The site on this target, an ArsC family reductase from Gammaproteobacteria, posed a problem of mixed chemistry: small and greasy side chains lay among charges of both signs, mostly on helices. An antibody Fv had to cover the nonpolar surface without stranding the polar groups beside it. All structures and binding effects here came from computation rather than measurement.

Target: MILYGIKNCDTVKKARKWLEQNEHAFEFHDFRQDGLTEQQVENWAKLIGWETLFNKRSTSYRALADDVKASLNEASAIKLMTEQPTLIKRPVLERDNQIINGFKADSYQAWLNQ

Starting Fv: VH: QVQLVQSGAEVKKPGSSVKVSCKASGGRSKLPQVSWVRQAPGQGLEWMGWIFPILDIANYAQKFQGRVIITADESSNTAYMELNSLKSEDTAVYYCAKQSLLYDDDNEDSGVLALDIWGQGTMVTVSS VL: DIVLTQTPLSLPVSLGDQASISCRSSQSLLDSDGNTPLHWYLQKPGQSPKLLIYKVSKRFSGVPDRFSGSGSGTDFTLKISRVEAEDLGVYFCSQLGPNTPVTFGAGTKLELK

Modelled complex:
């Protein structure tokens, strides 16, 4: 099981703490230190939809010019998230070629019991 | 580290055009978002526009709208600024600068846009 | 466009002096995230501008701690605690946002008396 994110992001910290406290084994992958490929982002977008993956509540989204935001579609979103991982709704938790993103304790508990 | 290396100085006549290049080097990273800024002799800095190469989107300062064309070539990792209908008042050093979102250590809510890395500048002289 | 007004335009100093440069914006630079995209550059003679301070008070990589920035809203200050010869040149404040023109102050020339 792999948890992806940026190590100092609040939701990522909460997810790591919850997984550790509930004795789930995982590897942590930091987008800034360990990298991120366009193919990996494309695969995630196919699994859950690019709109679910994309974080419109981030400072990095508000830093985009209006004409860049207006060009937003699946293809442009994948390129943007690859170049600026803060545009990904974090963390991403991957198990058995399936993912969940964002952190809520109840959602994690339900997903991991499947 | 990313470096921006610009093309050499140019001498132009009024009414002609100039095209300045800005190549990103020092790694395998894609060409970043780039702003163009000029500085007339003994004068301050004047922003001309930017390009966001991964989406091929450019934006121009109103003063230069219709005279400036900013483009990028991803295969050569190079941005270009073309200024048309040159006048003597267009004599300036032309800079490209990397436009980046800067954070306080990994705090994603602390990000601000800045021009963090600048090219060496390209002198364009317009004289008859 | 956001106008940045720098004072003074020329600042003669002796080496070892403290220096203080002001930048005033025509409107508040506070953004919706609570950040302030106000930056300071040094342009040494014959060189391109180099980023010194970003986001009002944060030193860019490799910038000595004798440089400090402060301010909020519309009024900002750059201070140099002990001027060294390598600090001579022109200082610019700047602001930029995603949807507004980038603007710069007119510059402050730090020079020897």
């Amino acid at each position: 099981m792999i948890l992806y994110g940026i190590k100092n992001c609040d939701t990522v910290k909460k997810a790591r703490k919850w997984l550790e406290q509930n004795e789930h084994a995982f590897e942590f992958h930091d987008f800034r230190q360990d990298g991120l490929t366009e193919q990996q982002v494309e695969n995630w977008a196919k699994l859950i939809g690019w709109e679910t993956l994309f974080n419109k509540r981030s400072t990095s989204y508000r830093a985009l010019a209006d004409d860049v935001k207006a060009s937003l579609n699946e293809a442009s979103a994948i390129k943007l998230m690859t170049e600026q991982p803060t545009l990904i709704k974090r963390p991403v938790l991957e198990r058995d070629n399936q993912i969940i993103n964002g952190f809520k304790a109840d959602s994690y508990q339900a997903w991991l019991n499947q | 580290q990313v470096q921006l290396v610009q093309s050499g100085a140019e001498v132009k006549k009024p009414g002609s055009s100039v095209k300045v290049s800005c190549k990103a080097s020092g790694g395998r990273s894609k060409l970043p978002q780039v702003s163009w800024v000029r500085q007339a002799p003994g004068q301050g800095l004047e922003w001309m526009g930017w390009i966001f190469p991964i989406l091929d989107i450019a934006n121009y300062a109103q003063k230069f709208q219709g005279r400036v064309i900013i483009t990028a070539d991803e295969s050569s990792n190079t941005a270009y600024m073309e200024l048309n209908s040159l006048k003597s008042e267009d004599t300036a050093v032309y800079y490209c600068a990397k436009q980046s979102l800067l954070y306080d250590d990994d705090n994603e809510d602390s990000g601000v846009l800045a021009l963090d890395i600048w090219g060496q500048g390209t002198m364009v002289t317009v004289s008859s | 466009d956001i106008v940045l007004t720098q004072t003074p335009l020329s600042l003669p100093v002796s080496l070892g002096d403290q220096a203080s440069i002001s930048c005033r914006s025509s409107q508040s630079l506070l953004d919706s995230d609570g950040n302030t995209p106000l930056h300071w550059y040094l342009q040494k003679p014959g060189q391109s501008p180099k980023l010194l301070i970003y986001k009002v008070s944060k030193r860019f990589s490799g910038v000595p701690d004798r440089f400090s920035g402060s301010g909020s809203g519309t009024d900002f200050t750059l201070k140099i605690s002990r001027v060294e010869a390598e600090d001579l040149g022109v200082y610019f404040c700047s602001q930029l946002g995603p949807n507004t023109p980038v603007t710069f102050g007119a510059g402050t020339k730090l020079e020897l008396k």

H: and L: mark the antibody's heavy and light chains, and unprefixed residues are the target's. Numbering is sequential along each chain.

## Mutant 1

The predicted binding call for D to N at position L:33 with N to E at position L:99 was a large loss. In CDR-L1, L:D33 had formed a salt bridge with R62, while L:N99 in CDR-L3 had hydrogen-bonded to the side chain and backbone of D66. The mutant had no reliable binding mode. It both removed a charge pair and put a longer acid where an amide had faced D66, so the blame could not be assigned.

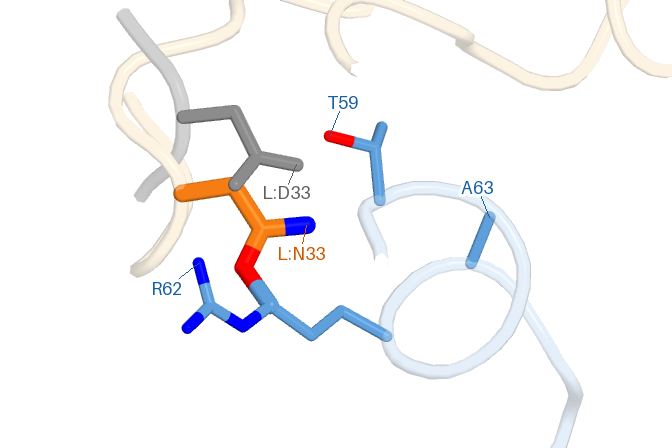
D to N at position L:33 near T59, R62 and A63, with the old side chain gray, the new one orange and target residues blue. Throughout, dashed lines are the polar contacts of just the one model drawn; the discussion ignores those that don't recur across predictions.

## Mutant 2

Changing G to L at position H:111 and S to G at position L:32 left predicted affinity about the same. The CDR-H3 glycine had only grazed T59, whereas leucine lay against T59, S60 and T86. The CDR-L1 substitution gave up a faint touch on R62. Meanwhile H:L101 lost A63 and H:Y103 lost its hydrogen bond to T86, perhaps cancelling the new packing.

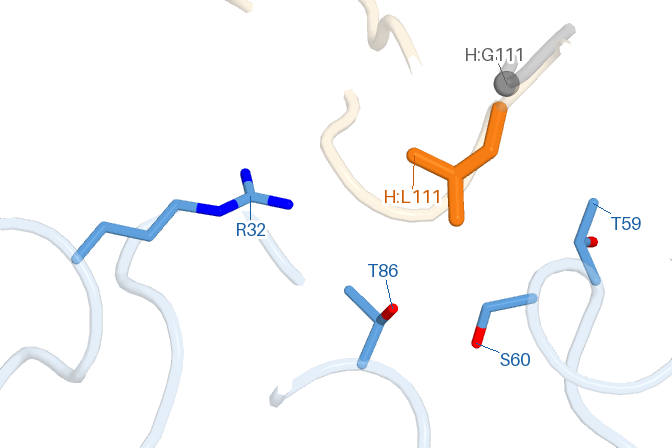
G to L at position H:111, with R32, T59, S60 and T86.

## Mutant 3

I to V at position H:54 plus L to A at position H:113: probable impairment, and a large one. H:I54 in CDR-H2 had rested on K79, L80 and E83, and H:L113 in CDR-H3 had covered A63. No dependable complex emerged. Both side chains shrank, plausibly loosening two separate nonpolar contacts at once.

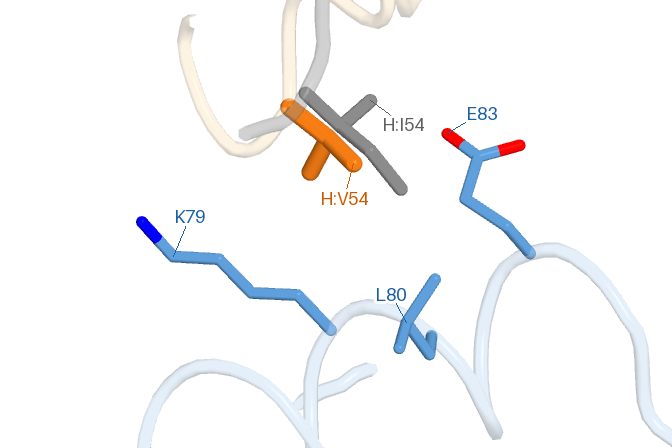
I to V at position H:54, with K79, L80 and E83.

## Mutant 4

For L to V at position H:101 with N to Q at position L:99, the computed call was a heavy loss. H:L101 in CDR-H3 had reached S60 and A63, and the mutant could not be placed with confidence. Valine may have fallen short, or glutamine's extra methylene may have pushed the amide out of register with D66.

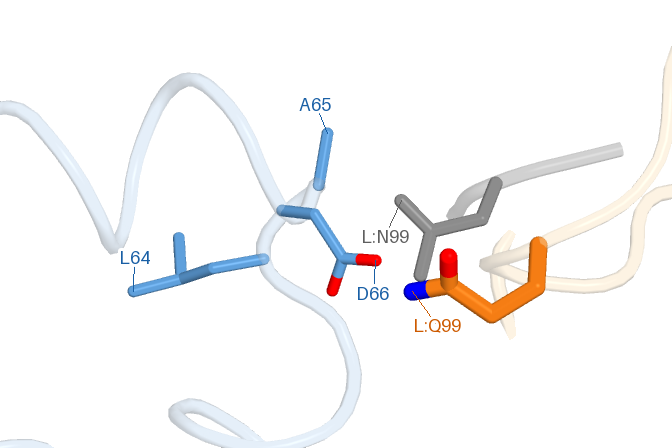
N to Q at position L:99, laid onto the earlier design's pose, with L64, A65 and D66.

## Mutant 5

Substituting K to R at position H:30 and D to I at position L:33 barely altered modelled affinity. The CDR-H1 arginine kept lysine's salt bridge with E38 and added packing against K79 and E83, but brought its charge near that of K79. H:L55 shifted from L80 to V68. L:I33 leaned on T59 and R62 without a salt bridge, suggesting that this charge pair was dispensable.

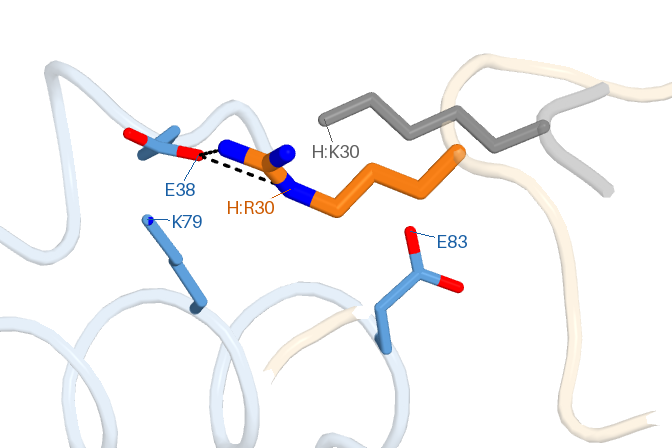
K to R at position H:30, with E38, K79 and E83.

## Mutant 6

N to D at position L:35 plus T to E at position L:100: probable improvement. L:N35 in CDR-L1 had just brushed T59, L:T100 in CDR-L3 had made no lasting contact, and neither new acid held on to the target. Elsewhere, H:D109 gained a hydrogen bond to the D10 backbone. The effect may have been indirect, since contacts at the substituted positions did not explain it. Both substitutions were carried forward in the new running best.

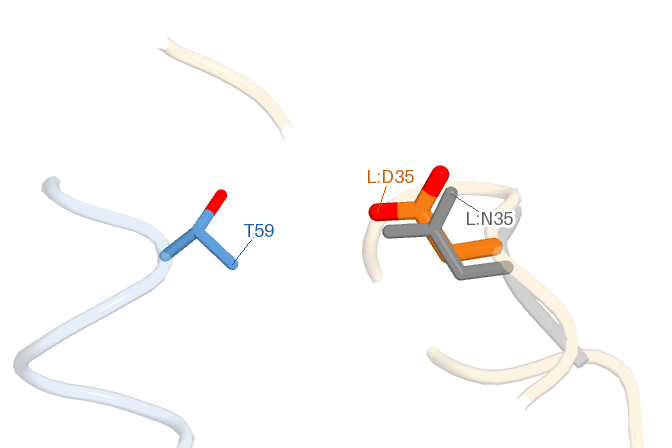
N to D at position L:35, with T59.

## Mutant 7

The predicted call for Y to D at position H:103 with S to W at position L:32 was a large loss. The CDR-H3 tyrosine had lain against R32 and T86 and hydrogen-bonded to T86, while L:S32 had scarcely reached R62. No credible binding mode remained. Aspartate removed the ring's broad surface, and tryptophan may have crowded the edge of the interface.

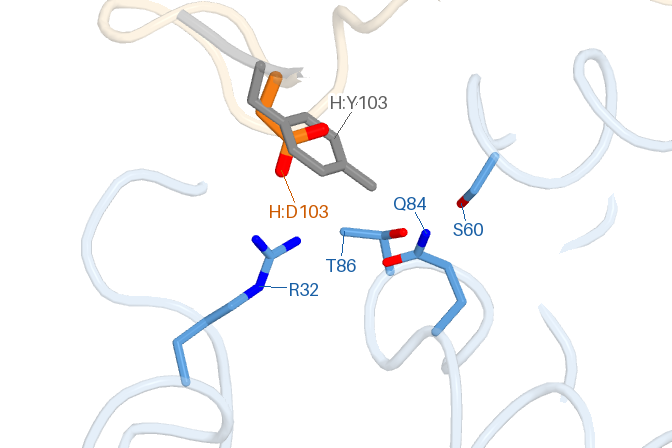
Y to D at position H:103, laid onto the earlier design's pose, with R32, S60, Q84 and T86.

## Mutant 8

Changing D to W at position L:33 and N to D at position L:99 left expected affinity roughly level with the running best. Tryptophan kept contact with R62 but lost the salt bridge and the hydrogen bond to T59. L:D99 retained the hydrogen bond to the D66 backbone and touched A65, though it lost the side-chain bond and put like charges together. H:D109 also let go of C9 and D10. Aspartate closely matches asparagine in shape, so geometry may have mattered more than charge at L:99.

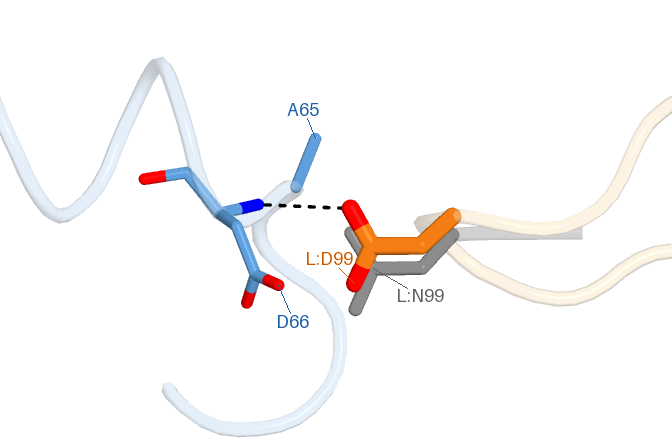
N to D at position L:99, with A65 and D66.

## Mutant 9

L to N at position H:113 plus N to S at position L:99: probable impairment, by a wide margin. The model found no trustworthy arrangement. Asparagine offered a polar amide where leucine had covered the methyl group of A63, and serine was perhaps too short to reproduce the hydrogen bonds to D66. Either could have been responsible.

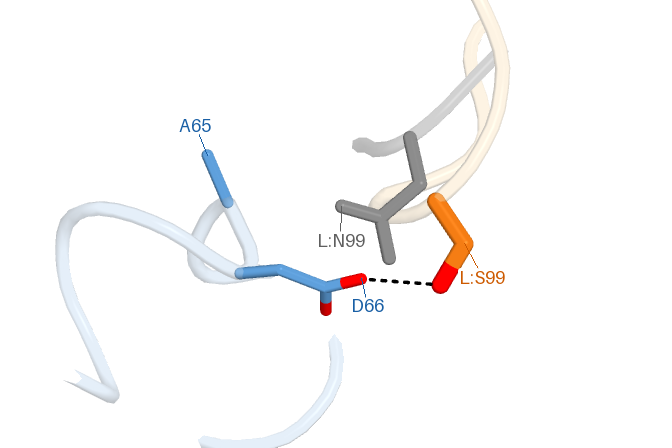
N to S at position L:99, with A65 and D66.

## Mutant 10

The computed call for I to F at position H:54 with N to K at position L:99 was a steep loss. The old contacts, with K79 and E83 on one side and D66 on the other, gave way to an uncertain complex. Lysine might look like a natural partner for D66, but its long, flexible chain is a poor copy of a compact amide. The bulkier ring at H:54 may also have contributed.

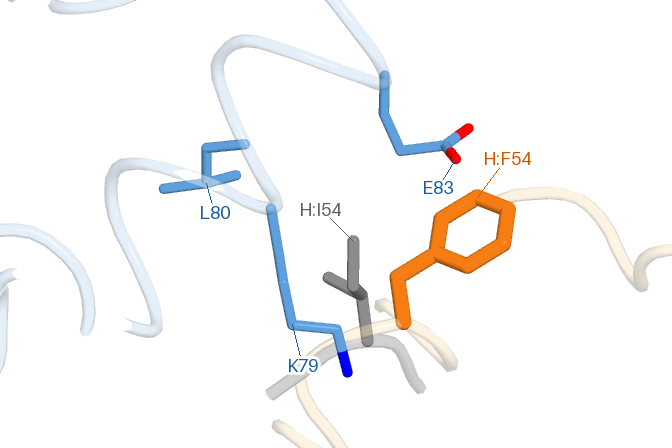
I to F at position H:54, with K79, L80 and E83.

## Mutant 11

Substituting I to F at position H:54 and L to T at position H:55 decreased predicted affinity. Phenylalanine touched L80 as well as K79 and E83. Its CDR-H2 neighbor left S76 and L80 to hydrogen-bond with S71. H:W50 gained V68, H:F52 gained L64 and H:E74 paired with K79, while H:D109 lost its bond to D10. The added contacts did not pay off, possibly because threonine was too polar for this patch. Still, a defined complex formed with H:F54, casting more suspicion on the lysine in mutant 10.

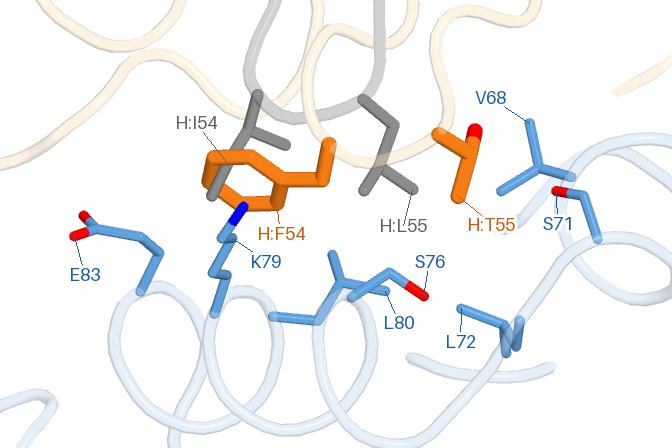
I to F at position H:54 and L to T at position H:55, with V68, S71, L72, S76, K79, L80 and E83.

## Mutant 12

Y to N at position H:103 plus N to H at position L:99: probable impairment, and severe. The mutant had no convincing placement. Asparagine could still hydrogen-bond in principle, but lacked the ring that had covered R32 and T86. Histidine's bulkier ring may have misaligned the bonds to D66.

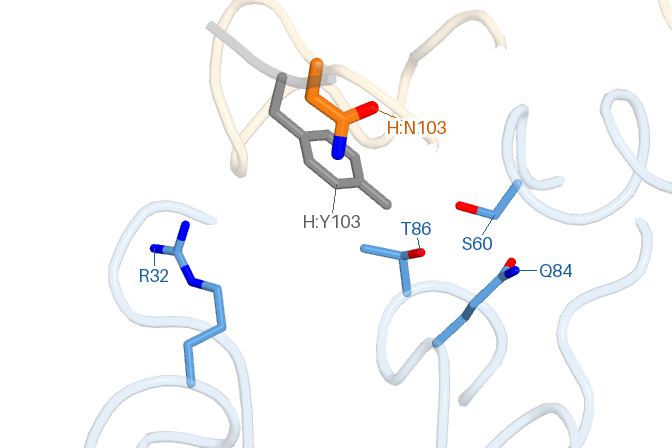
Y to N at position H:103, with R32, S60, Q84 and T86.

## Mutant 13

For L to T at position H:113 with N to Y at position L:99, the modelled call was a large loss. The docking was again unresolved. Threonine offered A63 less nonpolar reach than leucine, and tyrosine was far bigger than the amide that had fitted against D66. Their effects could not be separated.

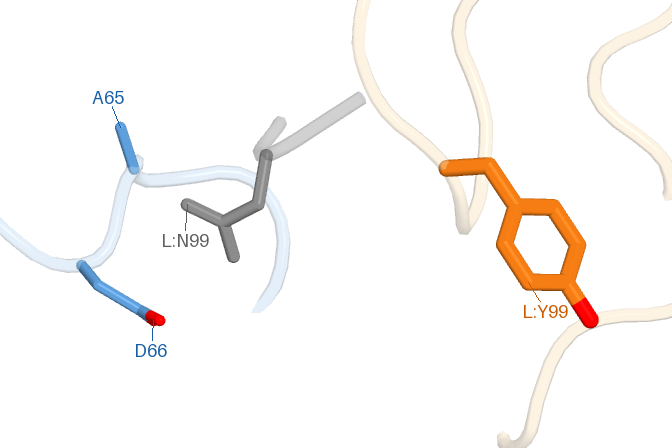
N to Y at position L:99, laid onto the earlier design's pose, with A65 and D66.

## Mutant 14

Changing P to L at position H:32 and I to L at position H:54 increased predicted affinity. The CDR-H1 proline had made no persistent contact, whereas leucine reached E83 and Q84. H:L54 kept K79 and traded E83 for L80. H:F52 added L64 and H:L101 added T59, although H:K30 lost its E38 salt bridge, H:L55 left L80 and H:Y103 left R32. The two leucines plausibly covered this helix better between them, and both joined the running best.

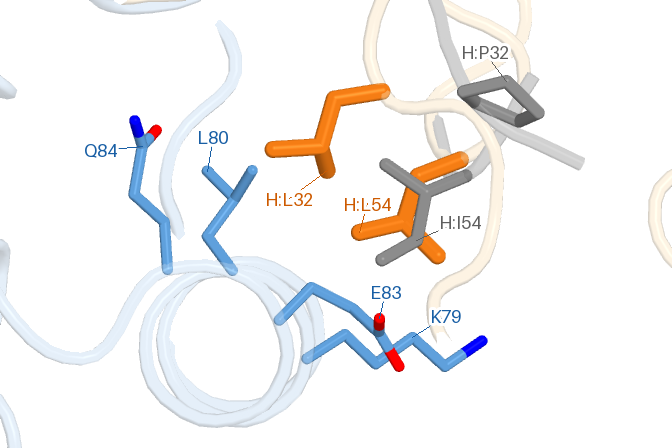
I to L at position H:54 and P to L at position H:32, with K79, L80, E83 and Q84.

## Mutant 15

L to V at position H:55 plus Y to F at position H:103: probable improvement. Valine touched V68 where leucine had touched S76, a better nonpolar match. Phenylalanine stayed against T86 without tyrosine's hydrogen bonds to S60 and T86, suggesting that the ring mattered more than the hydroxyl. L:D33 gained T59, while H:L101 lost it and H:D109 lost a salt bridge with R90. Both substitutions were kept, with neither tested alone.

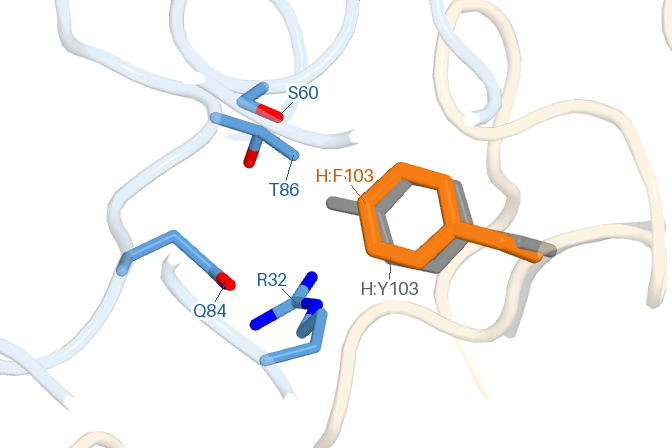
Y to F at position H:103, with R32, S60, Q84 and T86.

## What the target wanted

The best design overall combined the substitutions of mutants 6, 14 and 15, and was predicted to bind far better than the start.

Final Fv: VH: QVQLVQSGAEVKKPGSSVKVSCKASGGRSKLLQVSWVRQAPGQGLEWMGWIFPLVDIANYAQKFQGRVIITADESSNTAYMELNSLKSEDTAVYYCAKQSLLFDDDNEDSGVLALDIWGQGTMVTVSS VL: DIVLTQTPLSLPVSLGDQASISCRSSQSLLDSDGDTPLHWYLQKPGQSPKLLIYKVSKRFSGVPDRFSGSGSGTDFTLKISRVEAEDLGVYFCSQLGPNEPVTFGAGTKLELK

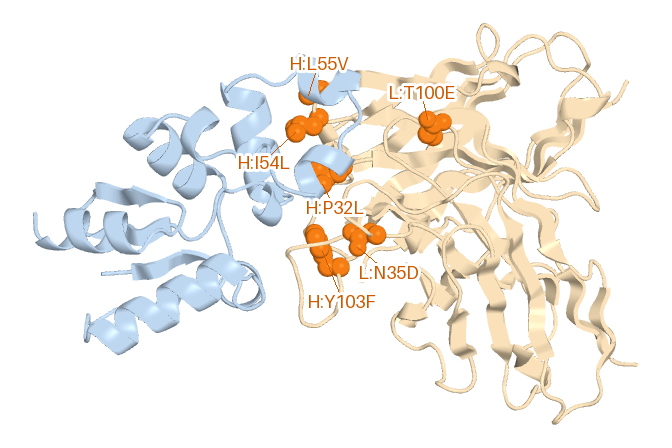
The whole final complex, with the target pale blue, the binder pale orange and side chains that differ from the start as orange spheres.

The predictions favored broad nonpolar coverage. H:W50, H:F52, H:L54, H:V55 and H:I57 covered the patch around L64, A65, V68 and L80, with H:L32 against E83. H:L101, H:L113 and L:P98 surrounded A63, and an aromatic ring at H:103 met T86.

Among polar contacts, they favored an asparagine-shaped side chain at L:99 facing D66, with aspartate the only replacement seen in a tolerated mutant. H:D105, H:E108 and H:D109 held the region from I6 to D10, and H:E108 paired with R32, though none of these was varied. Acids at L:35 and L:100 were favored as a pair despite making no steady contact, while L:33 accepted nonpolar side chains in place of its salt bridge.

Since substitutions always came in pairs, the warnings remained inferences. The predictions argued against changing the size of L:99, shrinking H:101, putting small or polar residues at H:103 or H:113, and bringing an aromatic at H:54 together with a polar residue at H:55.